Client: The target is a glutaredoxin domain-containing protein: MIQPGENGMEKMEFPEYIEELATKVEGKNDKRDMIAFTLSTCQWCKKFKRYMEEHDVAFRYVDVDQIDPNDKAQILNFLRNSFSNRISYPFLICEGEAVVGYNPNKYEELLEG

The starting nanobody, numbered sequentially like the target, is: QVQLVESGGGLVQAGGSLRLSCAASGRTSDDYDMGWFRQAPGKEREFVAAIDWIDGSTYYADSVKGRFTISRDNAKNTVYLQMNSLKPEDTAVYYCAAGLFHYYGDKPFYEWEYWGQGTQVTVSS

Folding the sequences together gives this model.
Amino acid sequence: MIQPGENGMEKMEFPEYIEELATKVEGKNDKRDMIAFTLSTCQWCKKFKRYMEEHDVAFRYVDVDQIDPNDKAQILNFLRNSFSNRISYPFLICEGEAVVGYNPNKYEELLEG
Amino acid sequence: QVQLVESGGGLVQAGGSLRLSCAASGRTSDDYDMGWFRQAPGKEREFVAAIDWIDGSTYYADSVKGRFTISRDNAKNTVYLQMNSLKPEDTAVYYCAAGLFHYYGDKPFYEWEYWGQGTQVTVSS
């Protein structure tokens, strides 16, 4: 069951191992629950991270190319089973909604809500 | 980063077959889609085939469908292009490439970041 978060926002169920693997980035804009799956070498993932840092956004991310291959396989399985989207990076999940690819207009909408 | 080394090119008669190999190395090489491109003298480099790194879906240029097959050996981090029923028009330098499928907004595209040095395929009549 999904439990309501602060202000009634829903927190998506994540496997516990994902939260342990994530790098936490602090920021003043912290009202949205954001986690991104990225590649450390991907130019669009670097643009995504820079966007979030420039907008002072709190979020966390997993560079899936920098973790154990078994954990990477489990993450990919989780994403395929949870979303209908073709997996592409950056893969952002904000309160259960997937934003796939680099989409700064959508990021702006998420931050204003 | 990712290094790509092609092999298997050569001279073959029309109607014959060749199998190209592309060995990929580097820590993140198994996170990339792999593809083959070719360039004939005086022409632009053109797409031949690609294989998705996540689900193994394959894609082909119309000119090679039914004749060429792309495949990937996960254990060897190697991609293959089986070329059957070769025609003189297939004569070109064949390049292996590694890249990523992306979205910018709603627009899908491939970004091919890494390229091999190429291997010559010559099909004589």
């Amino acid at each position: 069951m999904i439990q309501p978060g602060e202000n009634g926002m829903e927190k998506m169920e994540f496997p516990e191992y994902i939260e342990e693997l994530a790098t936490k980035v602090e920021g003043k804009n912290d009202k949205r629950d954001m986690i991104a799956f990225t590649l450390s070498t991907c130019q669009w993932c670097k643009k995504f991270k820079r966007y979030m840092e420039e907008h002072d956004v709190a979020f966390r991310y997993v560079d899936v190319d920098q973790i154990d291959p078994n954990d990477k396989a489990q993450i990919l399985n989780f994403l395929r089973n949870s979303f209908s989207n073709r997996i592409s990076y950056p893969f952002l999940i904000c309160e259960g909604e997937a934003v796939v690819g680099y989409n700064p207009n959508k990021y702006e909408e998420l931050l204003e809500g | 980063q990712v290094q790509l080394v092609e092999s298997g090119g050569g001279l073959v008669q029309a109607g014959g077959s060749l199998r190209l190999s592309c060995a990929a190395s580097g820590r993140t090489s198994d996170d990339y889609d792999m593809g083959w491109f070719r360039q004939a003298p005086g022409k632009e480099r053109e797409f031949v085939a690609a294989i998705d790194w996540i689900d193994g879906s394959t894609y082909y240029a119309d000119s090679v469908k039914g004749r060429f097959t792309i495949s990937r050996d996960n254990a060897k981090n190697t991609v293959y292009l089986q070329m059957n029923s070769l025609k003189p028009e297939d004569t070109a330098v064949y390049y292996c490439a590694a890249g990523l499928f992306h979205y910018y907004g709603d627009k899908p595209f491939y970004e091919w970041e890494y390229w091999g040095q190429g291997t010559q395929v010559t099909v004589s009549s």

Consultant: All structures and binding changes here are computed by a model that assesses predicted interfaces, not measured.

Client: The first variant changes binder leucine 100 to glycine and glutamate 111 to lysine. In CDR3, Leu100 rests against target Leu39 and Cys42, and Glu111 hydrogen-bonds to target Trp44. Does this make the association less stable?

Consultant: Yes, far less stable in the prediction, with no reliable placement of the binder. Losing a hydrophobic side chain or reversing a charge could each be responsible. The starting design remains our reference.

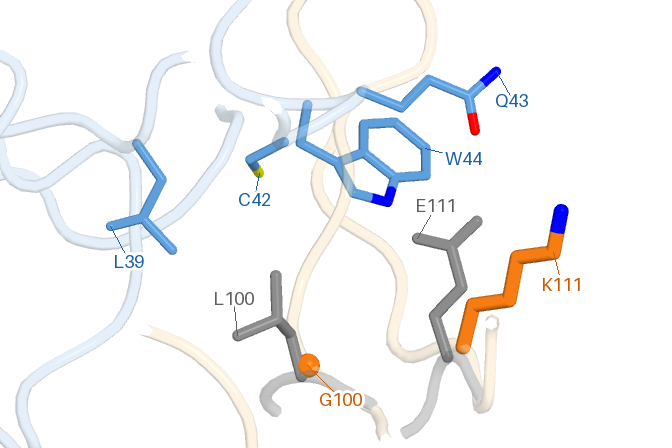
Leucine 100 to glycine and glutamate 111 to lysine, overlaid on the earlier pose near target Leu39, Cys42, Gln43 and Trp44, with old side chains gray, new ones orange and target residues blue. In every panel, a dashed line is a polar contact in that particular model; the description keeps to bonds found in a majority of the models.

Client: Take phenylalanine 101 to asparagine with tyrosine 104 to asparagine. Phe101 lies against target Arg86 and makes a backbone hydrogen bond to Ser88; Tyr104 contacts target Trp44 and Tyr102. Improvement or liability?

Consultant: A large predicted liability, and the binding arrangement becomes uncertain. Two aromatic rings give way to small amides, probably covering less of the target, though I can't separate their effects.

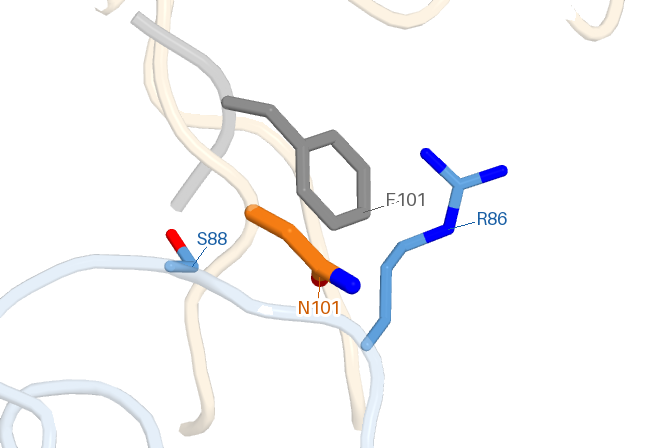
Phenylalanine 101 to asparagine, with target Arg86 and Ser88.

Client: Any benefit from phenylalanine 101 to isoleucine with tyrosine 110 to phenylalanine? Both original CDR3 residues meet target Arg86, Tyr110 through a hydrogen bond.

Consultant: None. Predicted binding is much worse, without a dependable pose. Isoleucine branches close to the backbone and phenylalanine lacks tyrosine's hydroxyl; either might matter.

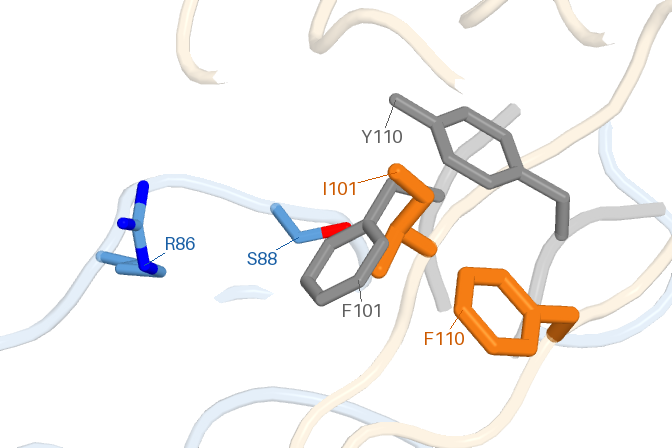
Phenylalanine 101 to isoleucine and tyrosine 110 to phenylalanine, with target Arg86 and Ser88.

Client: Binder Phe109, in CDR3, sits against target Trp44. Does phenylalanine 109 to tyrosine destabilize the association?

Consultant: Yes, it is modelled as less stable. Tyr109 holds no consistent target contact. Binder Glu111 now leans on Trp44, but binder Gly105 loses its backbone hydrogen bond to target Tyr102. The added hydroxyl may be awkward here.

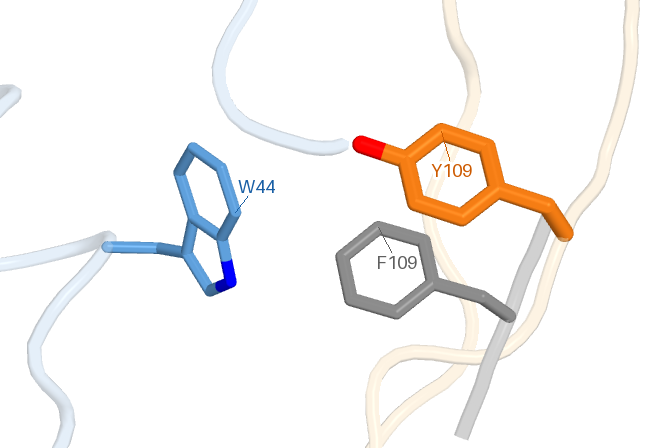
Phenylalanine 109 to tyrosine, with target Trp44.

Client: In CDR1, Arg27 grazes target Asp65 and Gln66, and Tyr32 hydrogen-bonds to target Thr41. Does arginine 27 to glycine with tyrosine 32 to histidine help or hurt?

Consultant: Neither; it's predicted to be neutral. Neither replacement keeps a lasting contact, suggesting those interactions contribute little in this design. The reference stays.

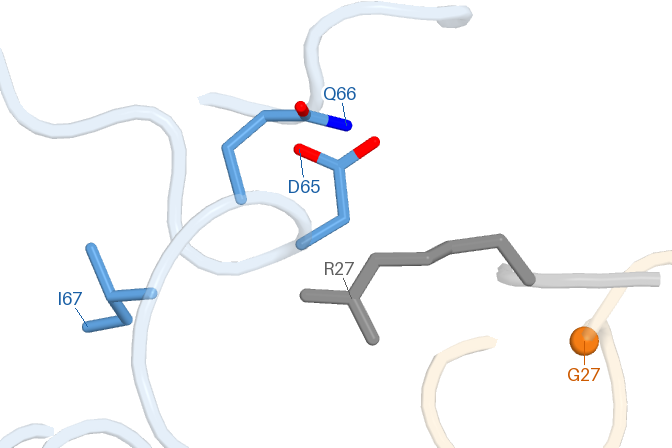
Arginine 27 to glycine, with target Asp65, Gln66 and Ile67.

Client: Any benefit from glycine 105 to asparagine? This CDR3 glycine forms a backbone-to-backbone hydrogen bond with target Tyr102.

Consultant: Yes, a predicted benefit, and this becomes the reference. The binder's new asparagine keeps that bond, nestles against target Pro104 and Asn105, and hydrogen-bonds to the latter's backbone. Binder Tyr104 also reaches Pro104, and binder Asp106 bonds to target Asn103. A small polar side chain seems to extend the interface where glycine offered only backbone.

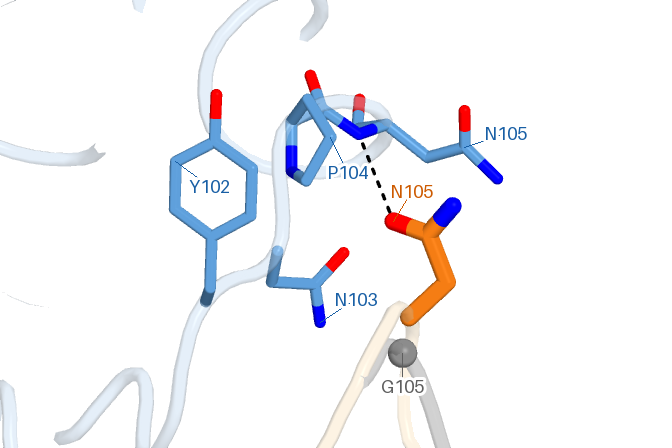
Glycine 105 to asparagine, with target Tyr102, Asn103, Pro104 and Asn105.

Client: Now arginine 27 to lysine with aspartate 31 to histidine. In this reference, Arg27 hydrogen-bonds to target Gln66, while Asp31 touches target Leu39 and forms a salt bridge with Lys72. Is the association less stable?

Consultant: No, computed stability is about the same. Lys27 only brushes Gln66, while His31 contacts target Leu39, Asp65 and Lys72, hydrogen-bonding to the last. Those contacts may offset the lost salt bridge. Neither substitution is kept.

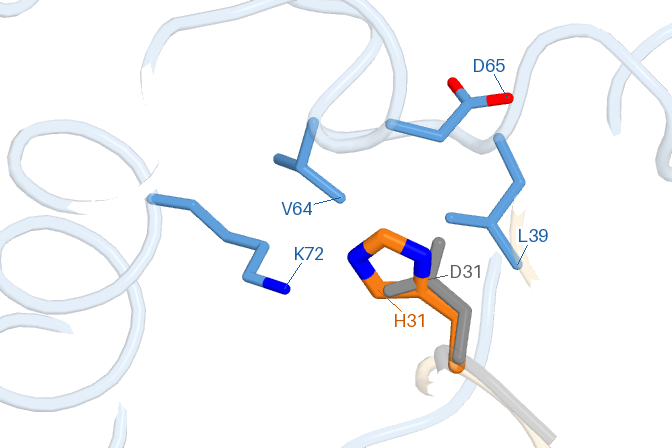
Aspartate 31 to histidine, with target Leu39, Val64, Asp65 and Lys72.

Client: With binder Asn105 in place, Phe109 still rests on target Trp44. Is phenylalanine 109 to tyrosine an improvement or a liability here?

Consultant: A predicted liability again. This time Tyr109 both contacts Trp44 and hydrogen-bonds to it, and binder Tyr32 and His102 gain bonds to target Thr41 and Tyr89. The contacts don't explain the decline; perhaps shielding the hydroxyl from water costs more than it returns.

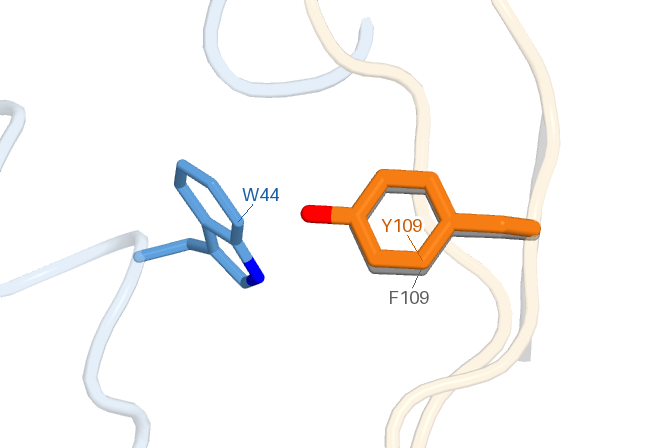
Phenylalanine 109 to tyrosine, beside target Trp44.

Client: Any benefit from phenylalanine 101 to leucine alone, where the ring meets target Arg86 and the backbone bonds to Ser88?

Consultant: No benefit and no harm are predicted, so the reference stands. Leu101 preserves both interactions, although binder Asp33 and Tyr110 lose their polar links to Arg86. Apparently position 101 needn't be aromatic.

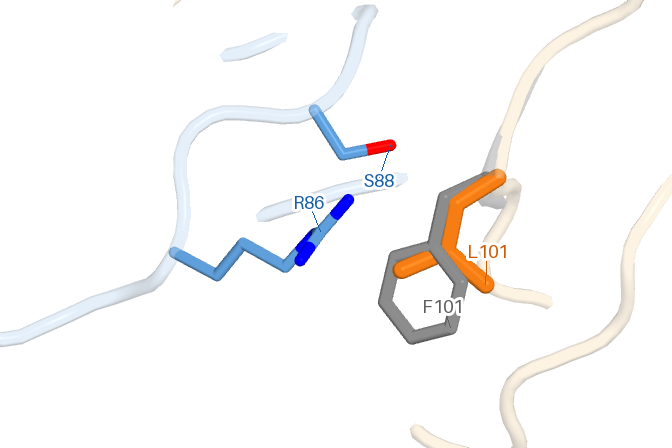
Phenylalanine 101 to leucine, with target Arg86 and Ser88.

Client: Binder Asp33, in CDR1, forms a salt bridge with target Arg86, and Leu100 touches target Leu39. Does aspartate 33 to glutamate with leucine 100 to tyrosine make the association less stable?

Consultant: Yes, the model finds it less stable. Both interactions survive, and binder Asp31 and Tyr59 gain contacts with target Tyr89 and Arg86, respectively. The larger side chains may fit less comfortably, but the contacts show no clear cause.

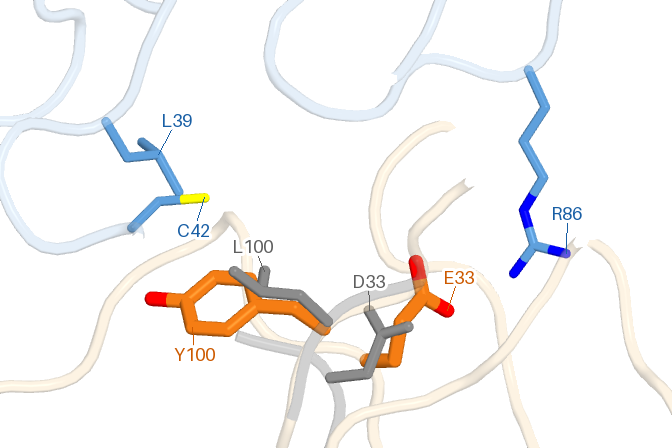
Leucine 100 to tyrosine and aspartate 33 to glutamate, with target Leu39, Cys42 and Arg86.

Client: Binder His102, in CDR3, lies against target Trp44. Does histidine 102 to arginine improve binding, or is it a liability?

Consultant: It's a large predicted liability. Arg102 still touches Trp44, so no missing contact accounts for it. I suspect a long, positively charged side chain suits this spot much less than a compact ring.

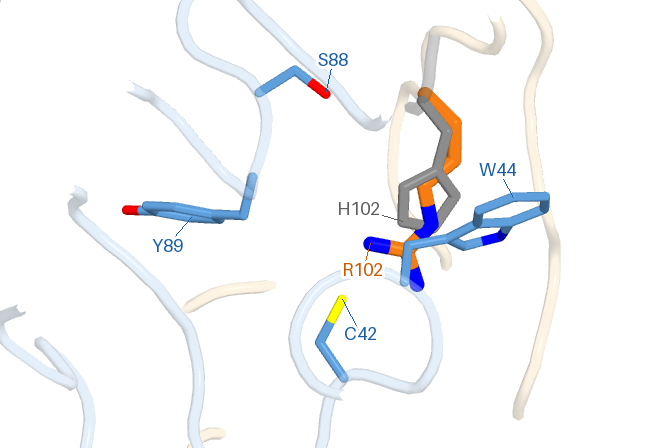
Histidine 102 to arginine, with target Cys42, Trp44, Ser88 and Tyr89.

Client: Any benefit from asparagine 105 to aspartate with tyrosine 110 to leucine? The binder's Asn105 engages target Tyr102, Pro104 and Asn105, and its Tyr110 hydrogen-bonds to target Arg86.

Consultant: None. Expected binding falls sharply, and no trustworthy pose emerges. Aspartate adds charge and cannot donate a side-chain hydrogen bond as asparagine can, while leucine removes a ring and hydroxyl. Either could be the cause.

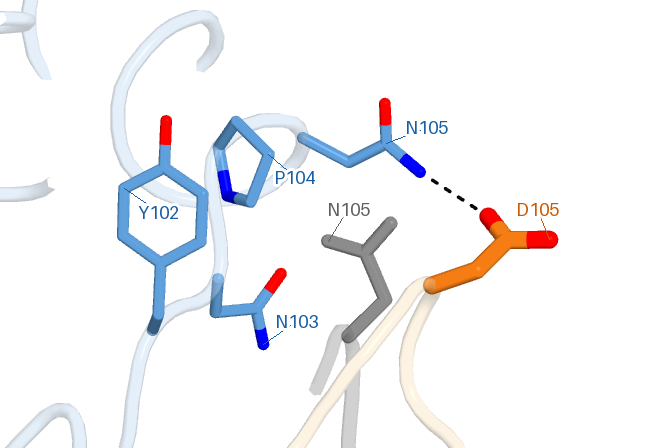
Asparagine 105 to aspartate, with target Tyr102, Asn103, Pro104 and Asn105.

Client: Consider aspartate 31 to phenylalanine with phenylalanine 109 to valine. Asp31 meets target Leu39 and Lys72, and Phe109 meets target Trp44. Does the association lose stability?

Consultant: Yes, a great deal in the prediction, leaving the binder's position unresolved. Phenylalanine cannot replace the salt bridge to Lys72, and valine may be too short to cover Trp44. Their separate costs are unknown.

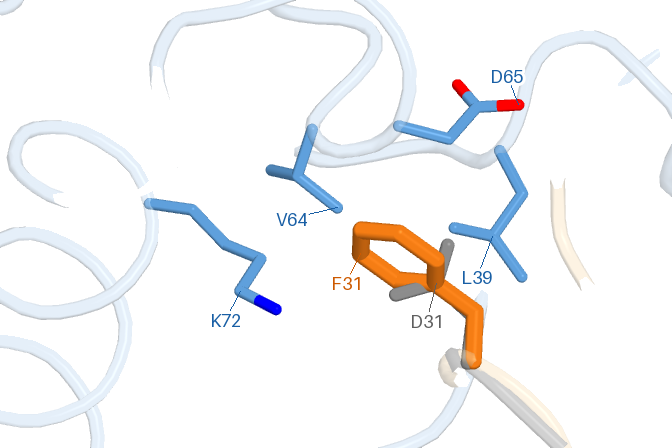
Aspartate 31 to phenylalanine, with target Leu39, Val64, Asp65 and Lys72.

Client: Asp52, in CDR2, forms a salt bridge with target Arg86, and Asp106, in CDR3, hydrogen-bonds to target Asn103. Is aspartate 52 to asparagine with aspartate 106 to glutamate helpful or harmful?

Consultant: Neither; it's computed as neutral and isn't kept. Both replacements make only glancing contact with those partners, so these polar interactions appear dispensable, perhaps because water can substitute.

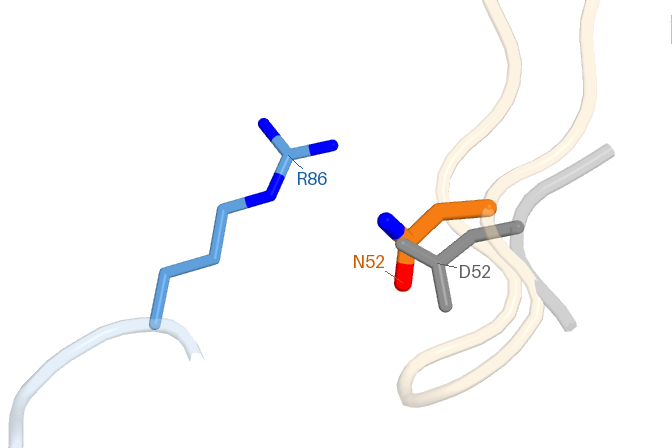
Aspartate 52 to asparagine, with target Arg86.

Client: Any benefit from phenylalanine 109 to leucine, at that contact with target Trp44?

Consultant: None; predicted binding is worse. Leu109 still touches Trp44, and binder Tyr32 and Glu111 gain contacts, but binder Ile54, Leu100 and Tyr110 lose theirs with target Ile87, Leu39 and Arg86. Together with the tyrosine variants, this suggests a preference for a flat, nonpolar ring.

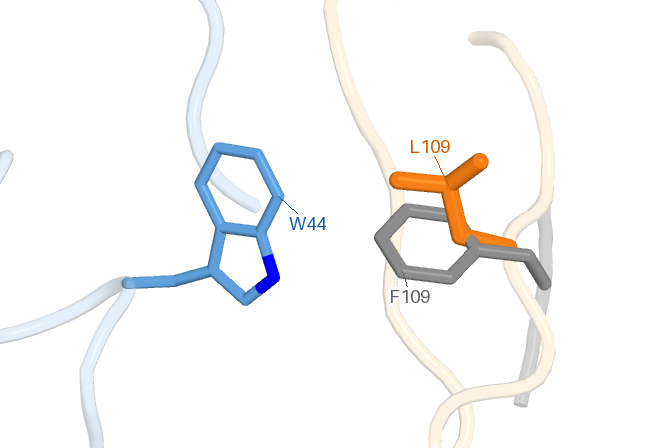
Phenylalanine 109 to leucine, with target Trp44.

Client: Next is isoleucine 54 to valine with phenylalanine 101 to glutamate. Ile54, in CDR2, rests on target Ile87; Phe101 has its contacts with target Arg86 and Ser88. Is the association less stable?

Consultant: No, it's predicted to become more stable, and both substitutions enter the reference. Val54 just skims target Arg80. Glu101 keeps the backbone bond to Ser88 but shows no salt bridge to Arg86, which also loses its links to binder Asp33 and Tyr110. Elsewhere, binder Val2 reaches target Thr41, and binder Arg27 bonds to the backbone of target Val64 and Asp65. The binder may settle differently, but neither substitution can take the credit alone.

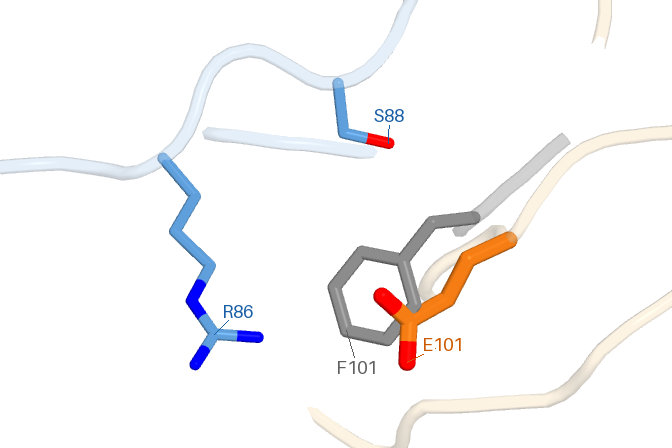
Phenylalanine 101 to glutamate, with target Arg86 and Ser88.

Client: Binder Tyr32 now touches target Leu39 and hydrogen-bonds to Thr41 and the backbone of Cys42. Is tyrosine 32 to proline an improvement or a liability?

Consultant: A large predicted liability, with no convincing bound arrangement. Histidine was tolerated here in an earlier paired variant, so proline's constraint on the CDR1 backbone may matter beyond the lost contacts.

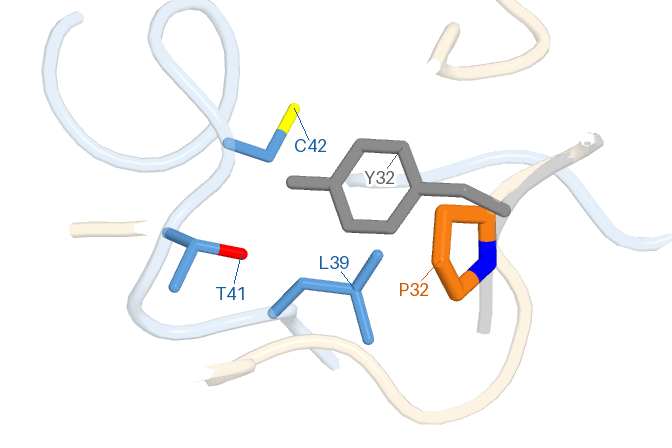
Tyrosine 32 to proline, overlaid on the earlier pose near target Leu39, Thr41 and Cys42.

Client: Any benefit from tyrosine 103 to glutamate with phenylalanine 109 to threonine? Binder Tyr103 lies against target Ser88 and pairs backbones with target Tyr102, while Phe109 contacts target Trp44.

Consultant: None; modelled binding is far worse. Glu103 keeps the backbone bond but loses Ser88, and Thr109 scarcely reaches Trp44, although binder Trp53 gains target Ile87. Losing aromatic packing is the likely cause, with each position's share unknown.

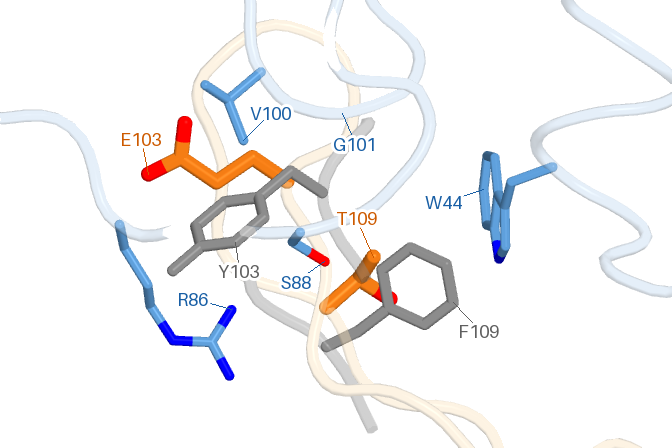
Tyrosine 103 to glutamate and phenylalanine 109 to threonine, with target Trp44, Arg86, Ser88, Val100 and Gly101.

Client: Which design comes out best overall?

Consultant: The one combining glycine 105 to asparagine, isoleucine 54 to valine and phenylalanine 101 to glutamate. It is predicted to bind far better than the start, with a confidently modelled interface. Its sequence is: QVQLVESGGGLVQAGGSLRLSCAASGRTSDDYDMGWFRQAPGKEREFVAAIDWVDGSTYYADSVKGRFTISRDNAKNTVYLQMNSLKPEDTAVYYCAAGLEHYYNDKPFYEWEYWGQGTQVTVSS

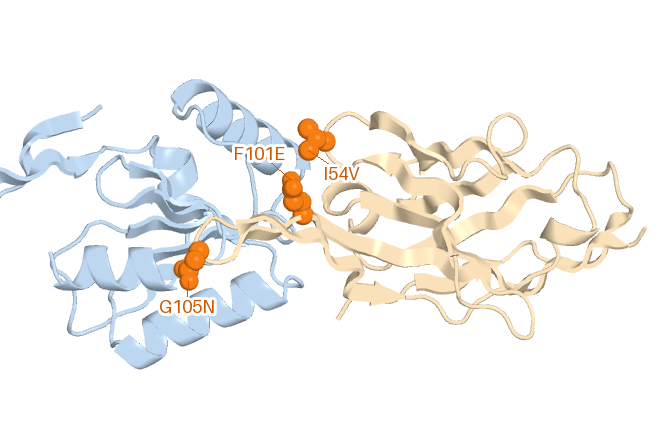
The final complex, with the target pale blue, the binder pale orange and side chains that differ from the start as orange spheres.

Client: What does this target want from a binder?

Consultant: The predictions favor a CDR3 that surrounds target Trp44 with rings: His102, Tyr104 and Phe109, with Glu111 adding a hydrogen bond. The evidence is most direct for histidine at 102 and phenylalanine at 109. They also favor backbone pairing of binder positions 103 and 105 with target Tyr102, and asparagine at 105 to reach target Pro104 and Asn105. Binder position 101 accepts quite different side chains in designs that preserve its backbone bond to target Ser88. In CDR1, the best design sets Tyr32 against target Leu39, Thr41 and Cys42, and Asp30 and Asp31 against target Lys72, while the polar links to target Arg86 look negotiable.

The predictions argue against arginine at binder position 102, proline at 32, and tyrosine or leucine at 109. Replacing binder Leu100, Tyr103, Tyr104, Tyr110 or Glu111 also looks risky, though that evidence comes only from paired substitutions.